The target was an EAL domain-containing protein from Planctomycetota.

Target sequence: MDTKVVLDELMELLEKNGVKIRKDSLGGGGSGLCKLKEGYFFFWDIDSNSYENALNCARAVKEIVDIETIYLRPEVREFIENH

Starting binder sequence: GEVPYIRMIEFDLDKRTVTIDFSGRVSFKFIEELSEELDKVEKIELINAKEITIDLSGYVNEEASEEEIEELLLEKAKDIAAKAVKILKKLKKQ

All structures and binding outcomes described here were predicted by computation, and none was measured in an experiment.

The first variant changed the binder's F to I at position 11, in the first strand, and L to H at position 74, in the second helix. Predicted binding was reduced. Neither this variant nor the starting binder could be placed reliably on the target, so no contacts explained the difference, and the starting sequence remained the working design.

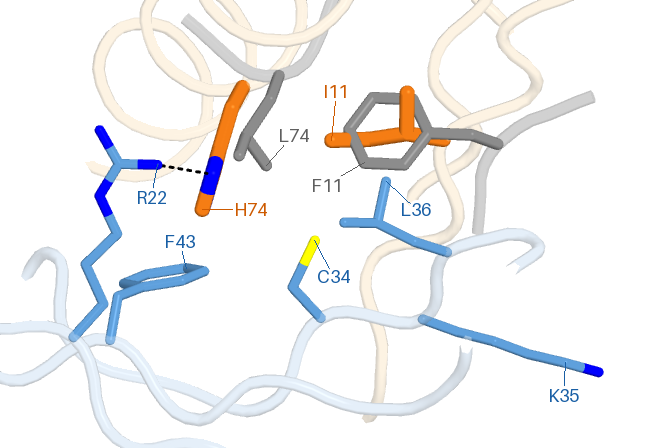
F to I at position 11 and L to H at position 74, with old side chains in gray, new ones in orange, and target R22, C34, K35, L36 and F43 in blue. The close-ups each come from a single predicted structure, whose polar contacts are dashed; the discussion ignores those that don't recur across predictions.

M to Q at position 8, in the first strand, was computed to be unfavorable. Glutamine offered a similar length with a polar amide in place of the thioether, but with the binding mode still uncertain, the loss could not be traced to an interaction. M8 stayed.

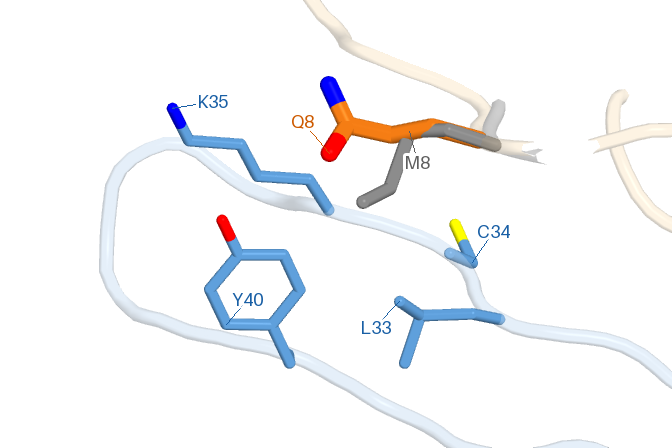
M to Q at position 8, with target L33, C34, K35 and Y40.

With K to P at position 78, in the second helix, predicted affinity increased. The binder now took up a well-defined position, with P78 against target L26 and F43. Proline usually comes at a cost within a helix, but its compact nonpolar ring probably suited this hydrophobic patch better than a long, charged lysine. This variant became the working design.

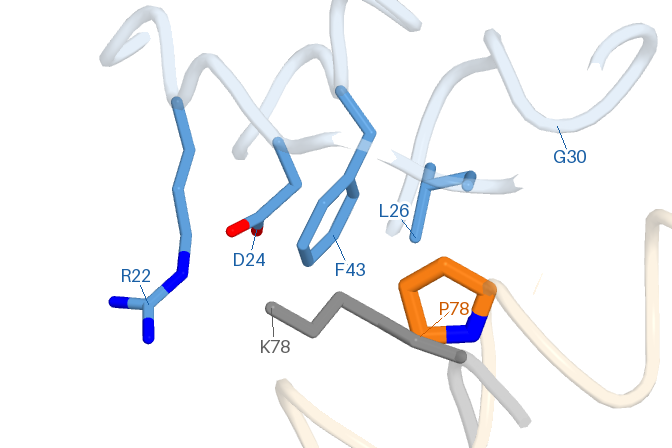
K to P at position 78, with target R22, D24, L26, G30 and F43.

M to S at position 8 made the design far less likely to bind, by the model. In the working design, M8 lay against target L33, C34, K35 and Y40, all in strands. With serine there was no longer a dependable placement, perhaps because so short a side chain could not cover that surface. The mutation was dropped.

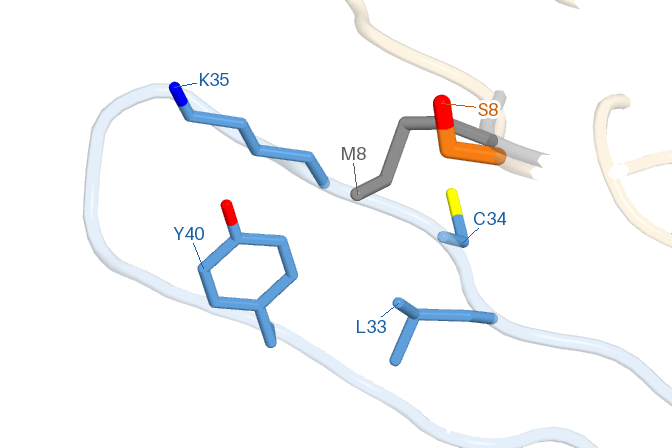
M to S at position 8, beside target L33, C34, K35 and Y40.

V to A at position 85, in the second helix, left predicted binding essentially unchanged. Valine only grazed target G29, and alanine did the same, suggesting that the extra methyl groups added little here. The working design kept V85.

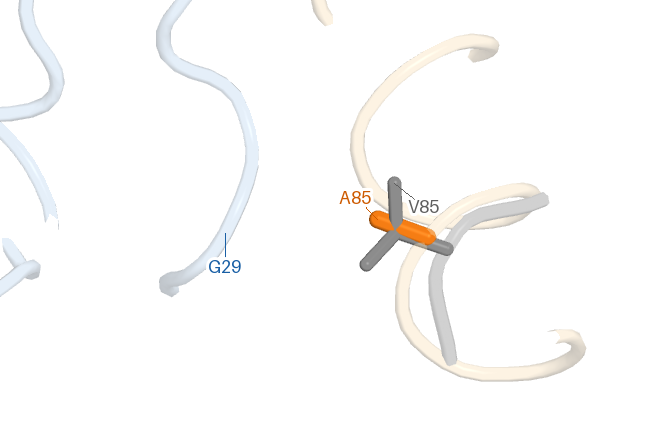
V to A at position 85, near target G29.

The next variant paired G to N at position 1 with M to N at position 8, and predicted affinity decreased sharply. G1, in the terminal loop, had made no lasting contact, whereas M8 had rested on target L33, C34, K35 and Y40. The variant lacked a defined binding mode and was discarded. Losing methionine was the likelier cause, although the two mutations were not separated here.

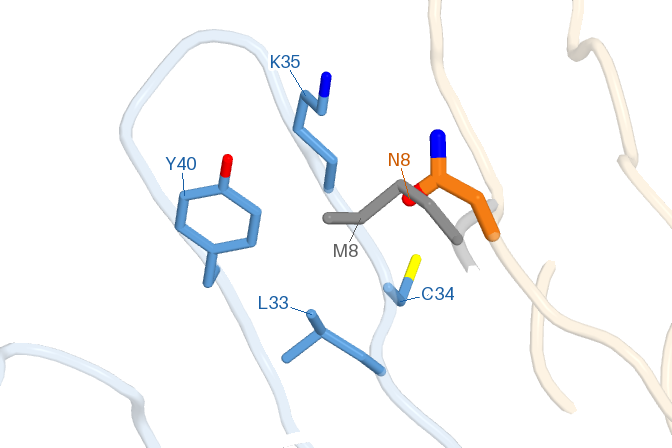
M to N at position 8, with target L33, C34, K35 and Y40.

Y to L at position 5, in the loop before the first strand, reduced predicted binding. Y5 had leaned on target R59, and the leucine variant could not be positioned with confidence. A flat aromatic ring can lie against arginine and interact with its charge, which leucine presumably could not reproduce. Y5 was retained.

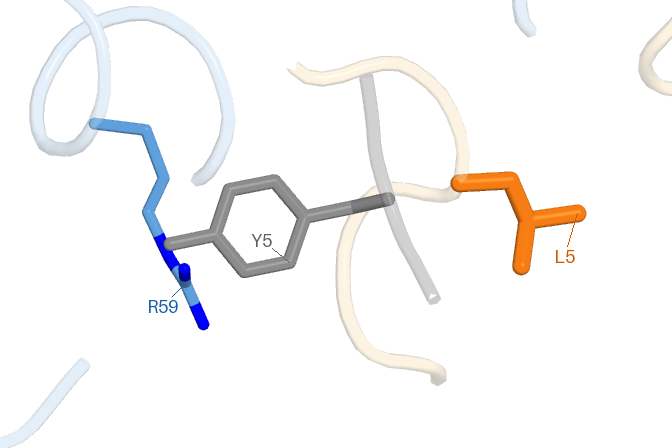
Y to L at position 5, beside target R59.

After L to M at position 13, in the loop beyond the first strand, the design was about as likely to bind as before, by the model. Both side chains touched target L36 and K37, so this spot appeared to accept either of two similarly sized hydrophobic residues. The mutation was not carried forward.

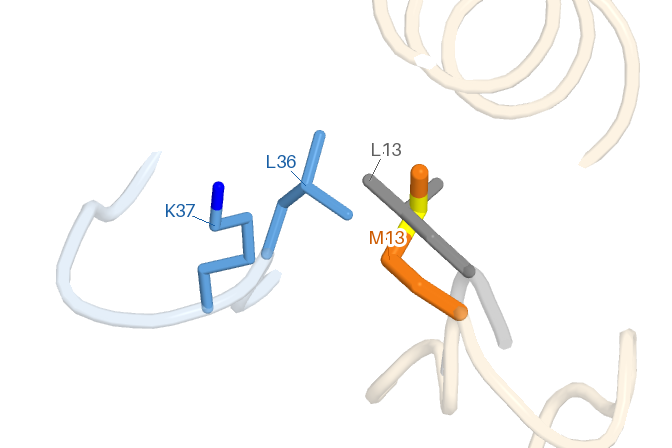
L to M at position 13, with target L36 and K37.

Y to E at position 5, together with E to L at position 71, was computed to be strongly unfavorable. The pair removed both the ring lying on target R59 and the salt bridge from E71, in the second helix, to target R22. No reliable complex remained. Either loss could have been responsible, and neither mutation was kept.

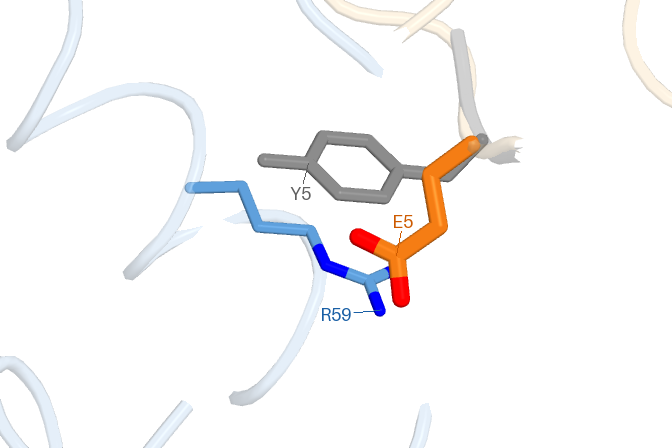
Y to E at position 5 near target R59, with the variant superimposed on the earlier design's pose.

L to I at position 74 improved predicted binding. Leucine had contacted target L36, F41 and F43; isoleucine held on to L36 and F41 but met R22 instead of F43. Nearby, the binder's E71 lost its salt bridge to target R22. The different branching may have fitted this largely hydrophobic surface better, though the contacts alone did not show a clear gain. I74 entered the working design.

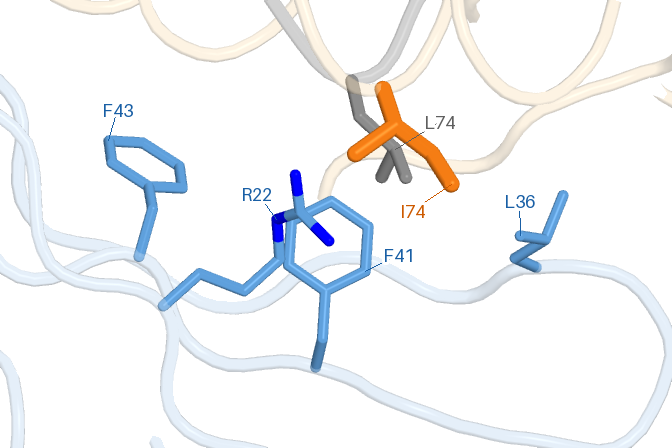
L to I at position 74, with target R22, L36, F41 and F43.

Next came M to I at position 8, which greatly decreased predicted affinity. Methionine's packing against target L33, C34, K35 and Y40 gave way to an uncertain placement of the whole binder. Hydrophobicity alone was apparently insufficient, and the site seemed to need the reach and flexibility of an unbranched chain. M8 remained.

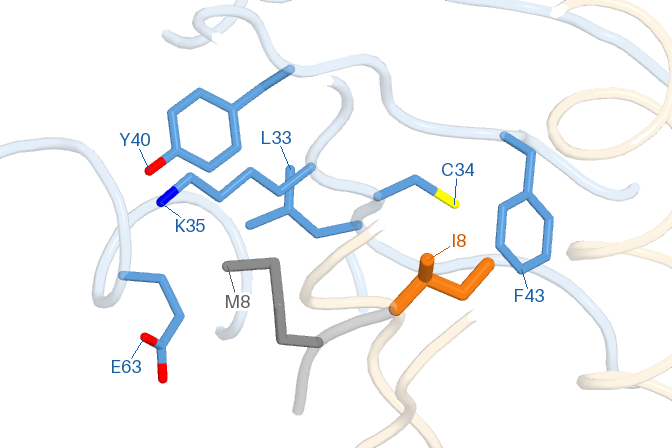
M to I at position 8, overlaid on the earlier design's pose, with target L33, C34, K35, Y40, F43 and E63.

With Y to R at position 5, the design was much less likely to bind, by the model. Tyrosine had rested against target R59, while the arginine variant found no convincing position and was set aside. Loss of the aromatic ring was a plausible cause, possibly compounded by bringing two positive charges together.

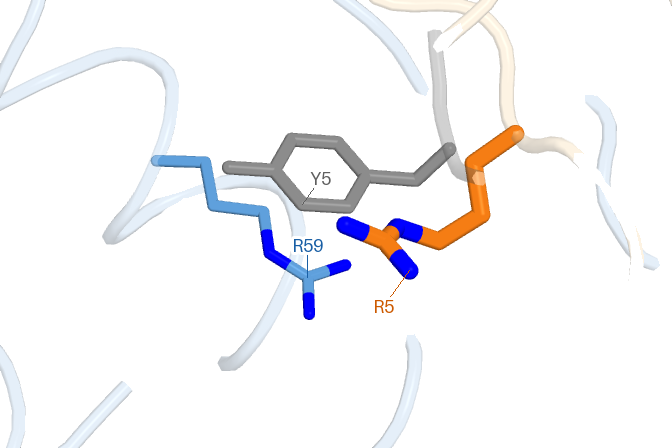
Y to R at position 5, beside target R59.

F to I at position 11, combined with V to I at position 60, was computed to be favorable. Residue 11 preserved its backbone hydrogen bond to the backbone of target K35, while its packing moved from target L36 and F41 to C34 and L36. The salt bridge between binder E71 and target R22 also returned. Loop residue 60 had no persistent contact in either form, which pointed toward position 11 without isolating it. Both mutations were adopted, although I11 had been part of a rejected pair in the starting background.

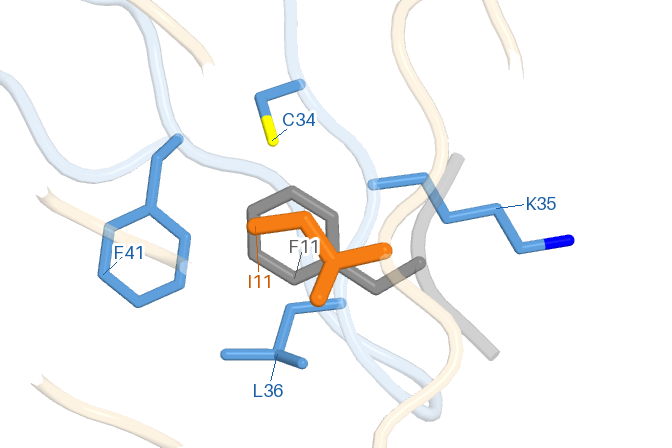
F to I at position 11, with target C34, K35, L36 and F41.

M to I at position 8 was tried on this new working design, and predicted binding was greatly reduced. M8 had contacted target L33 and Y40, whereas I8 met F43 in a shifted complex. Binder P78 picked up target D24, but Y5 left target R59, R7 lost its salt bridge to target E63, and I9 lost its backbone hydrogen bond to target L33. Methionine thus seemed to help hold the whole strand in place, and it was kept.

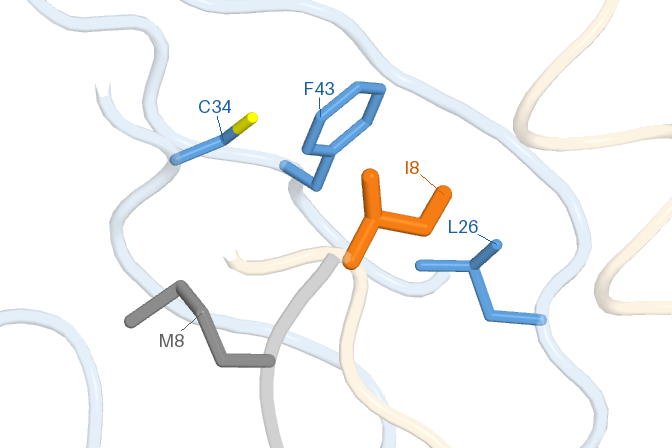
M to I at position 8, with the old binder overlaid on the new pose, and target L26, C34 and F43.

On its own, G to N at position 1 increased predicted affinity. Neither residue engaged the target consistently, so the contacts offered no explanation. The result did support the idea that position 8 had caused the loss in the earlier double asparagine variant. N1 was carried forward.

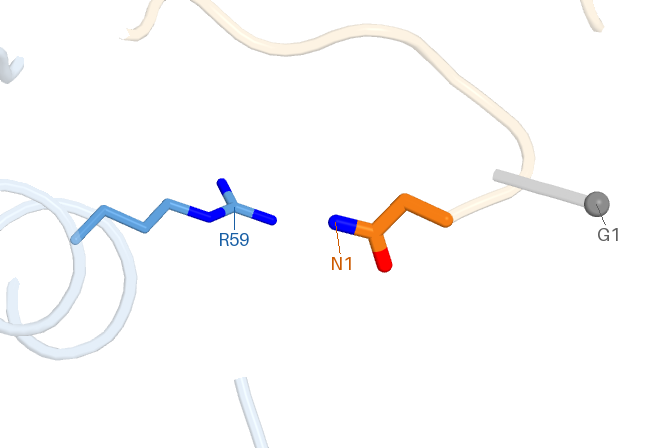
G to N at position 1, with the old binder overlaid on the new pose, and target R59.

With N1 in place, M to I at position 8 was computed to be highly unfavorable. M8 had still been lying on target L33 and Y40, and the isoleucine variant had no trustworthy placement. The same mutation had now been rejected in three backgrounds, which argued for a specific requirement on side-chain shape.

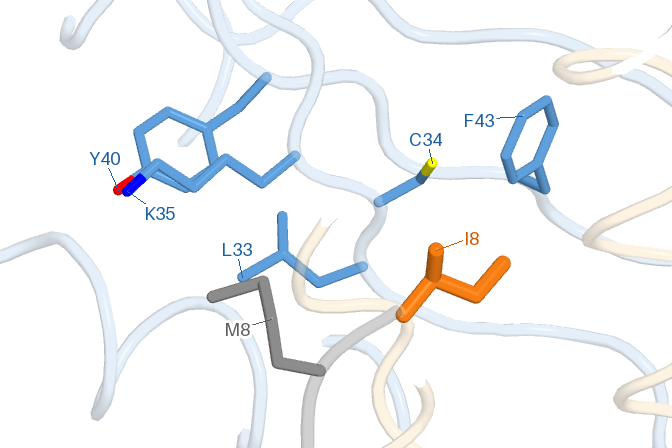
M to I at position 8, superimposed on the earlier design's pose, with target L33, C34, K35, Y40 and F43.

A to G at position 77 and D to R at position 79, both in the second helix, made the design more likely to bind, by the model. Residue 77 had no stable contact before or after. D79 had only brushed target L26, whereas R79 packed against it, formed a salt bridge with target D24 and hydrogen-bonded to the backbone of target S25.

Elsewhere, binder P78 exchanged target L26 for F41, K86 reached target G28, and L13 and E70 both left target L36. Replacing a short acid with a long cation near D24 was the most plausible source of the gain, though it was not tested alone. Both mutations joined the working design.

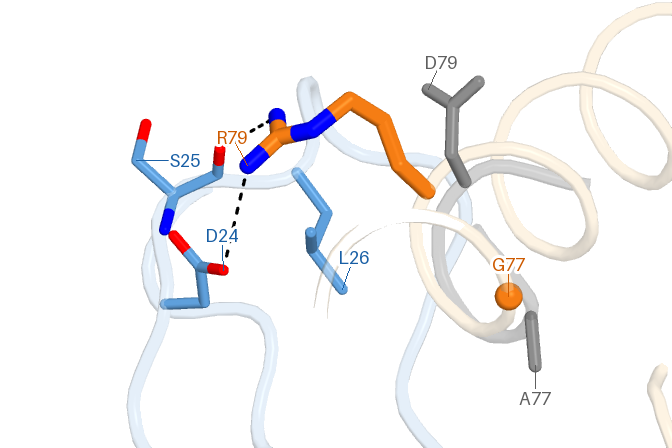
D to R at position 79 and A to G at position 77, with target D24, S25 and L26.

When P to F at position 78 was combined with K to N at position 86, predicted affinity decreased. P78 had sat on target F41 and F43, while the larger F78 spread over L26, G30, G32, C34 and F43. Farther along the helix, K86 had hydrogen-bonded to the backbone of target G27 and lain along G28 and G29, but N86 made no sustained contact.

Binder I74 also traded target R22 and F41 for F43, and I9 lost target F43. The bulky ring may have displaced its neighbors, asparagine may have been too short to reach the loop, or both. Neither mutation was retained.

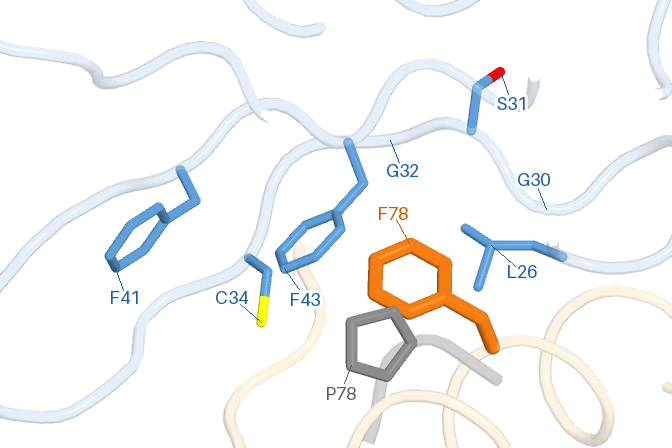
P to F at position 78, with target L26, G30, S31, G32, C34, F41 and F43.

Y to E at position 5, as a single mutation, severely reduced predicted binding. Glutamate did form a salt bridge with target R59, where tyrosine had packed. Binder L13, I74 and P78 gained contacts with target L36, F43 and L26, respectively, but M8, I9 and I74 lost theirs with target K35, F43 and F41. A complementary charge was apparently no substitute for the aromatic ring, and Y5 stayed.

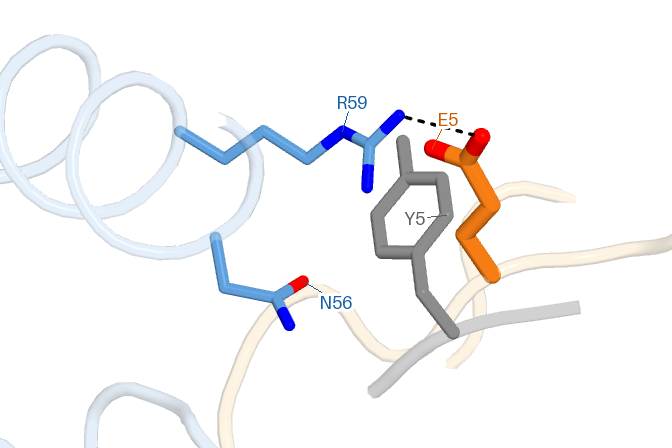
Y to E at position 5, with target N56 and R59.

The best design overall was therefore the one carrying N1, I11, I60, I74, G77, P78 and R79. Its predicted binding was greatly improved over the start, and its interface was modelled with confidence.

Final binder sequence: NEVPYIRMIEIDLDKRTVTIDFSGRVSFKFIEELSEELDKVEKIELINAKEITIDLSGYINEEASEEEIEELLIEKGPRIAAKAVKILKKLKKQ

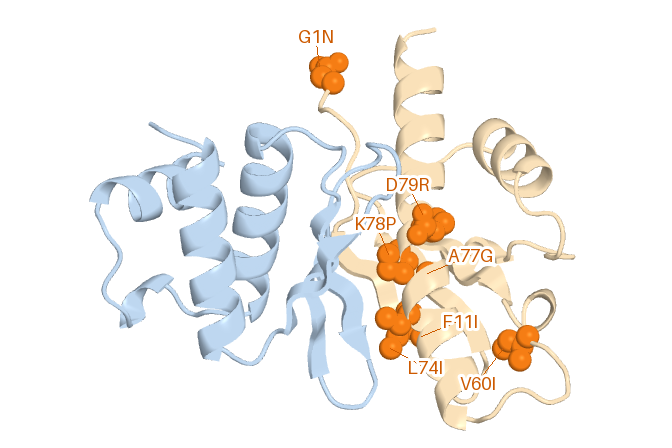
The final complex, with the target in pale blue, the binder in pale orange and side chains that differ from the start as orange spheres.

Taken together, the predictions favored a binder that paired one strand with the target's L33 to K35 segment and laid a helix across the neighboring hydrophobic surface and glycine-rich loop. On the binder's strand, I9 and I11 supplied backbone hydrogen bonds and nonpolar packing, while R7 paired with target E63. Position 8 called for the long, flexible methionine against target L33, K35 and Y40, and position 5 for an aromatic tyrosine against target R59.

Along the helix, the predictions preferred compact nonpolar residues, I74 and P78, over target L36, F41 and F43. Complementary charges surrounded them, with E71 facing target R22, R79 facing target D24 and K89 facing target E52, while the long K86 reached the target's G27 to G29 loop. Several of these roles rested on modelled contacts or paired mutations only. Positions 13 and 85 tolerated conservative changes. The changes to avoid, by the model, were polar or β-branched residues at position 8, aliphatic or charged residues at position 5, and a bulky ring at position 78 combined with loss of the lysine at position 86.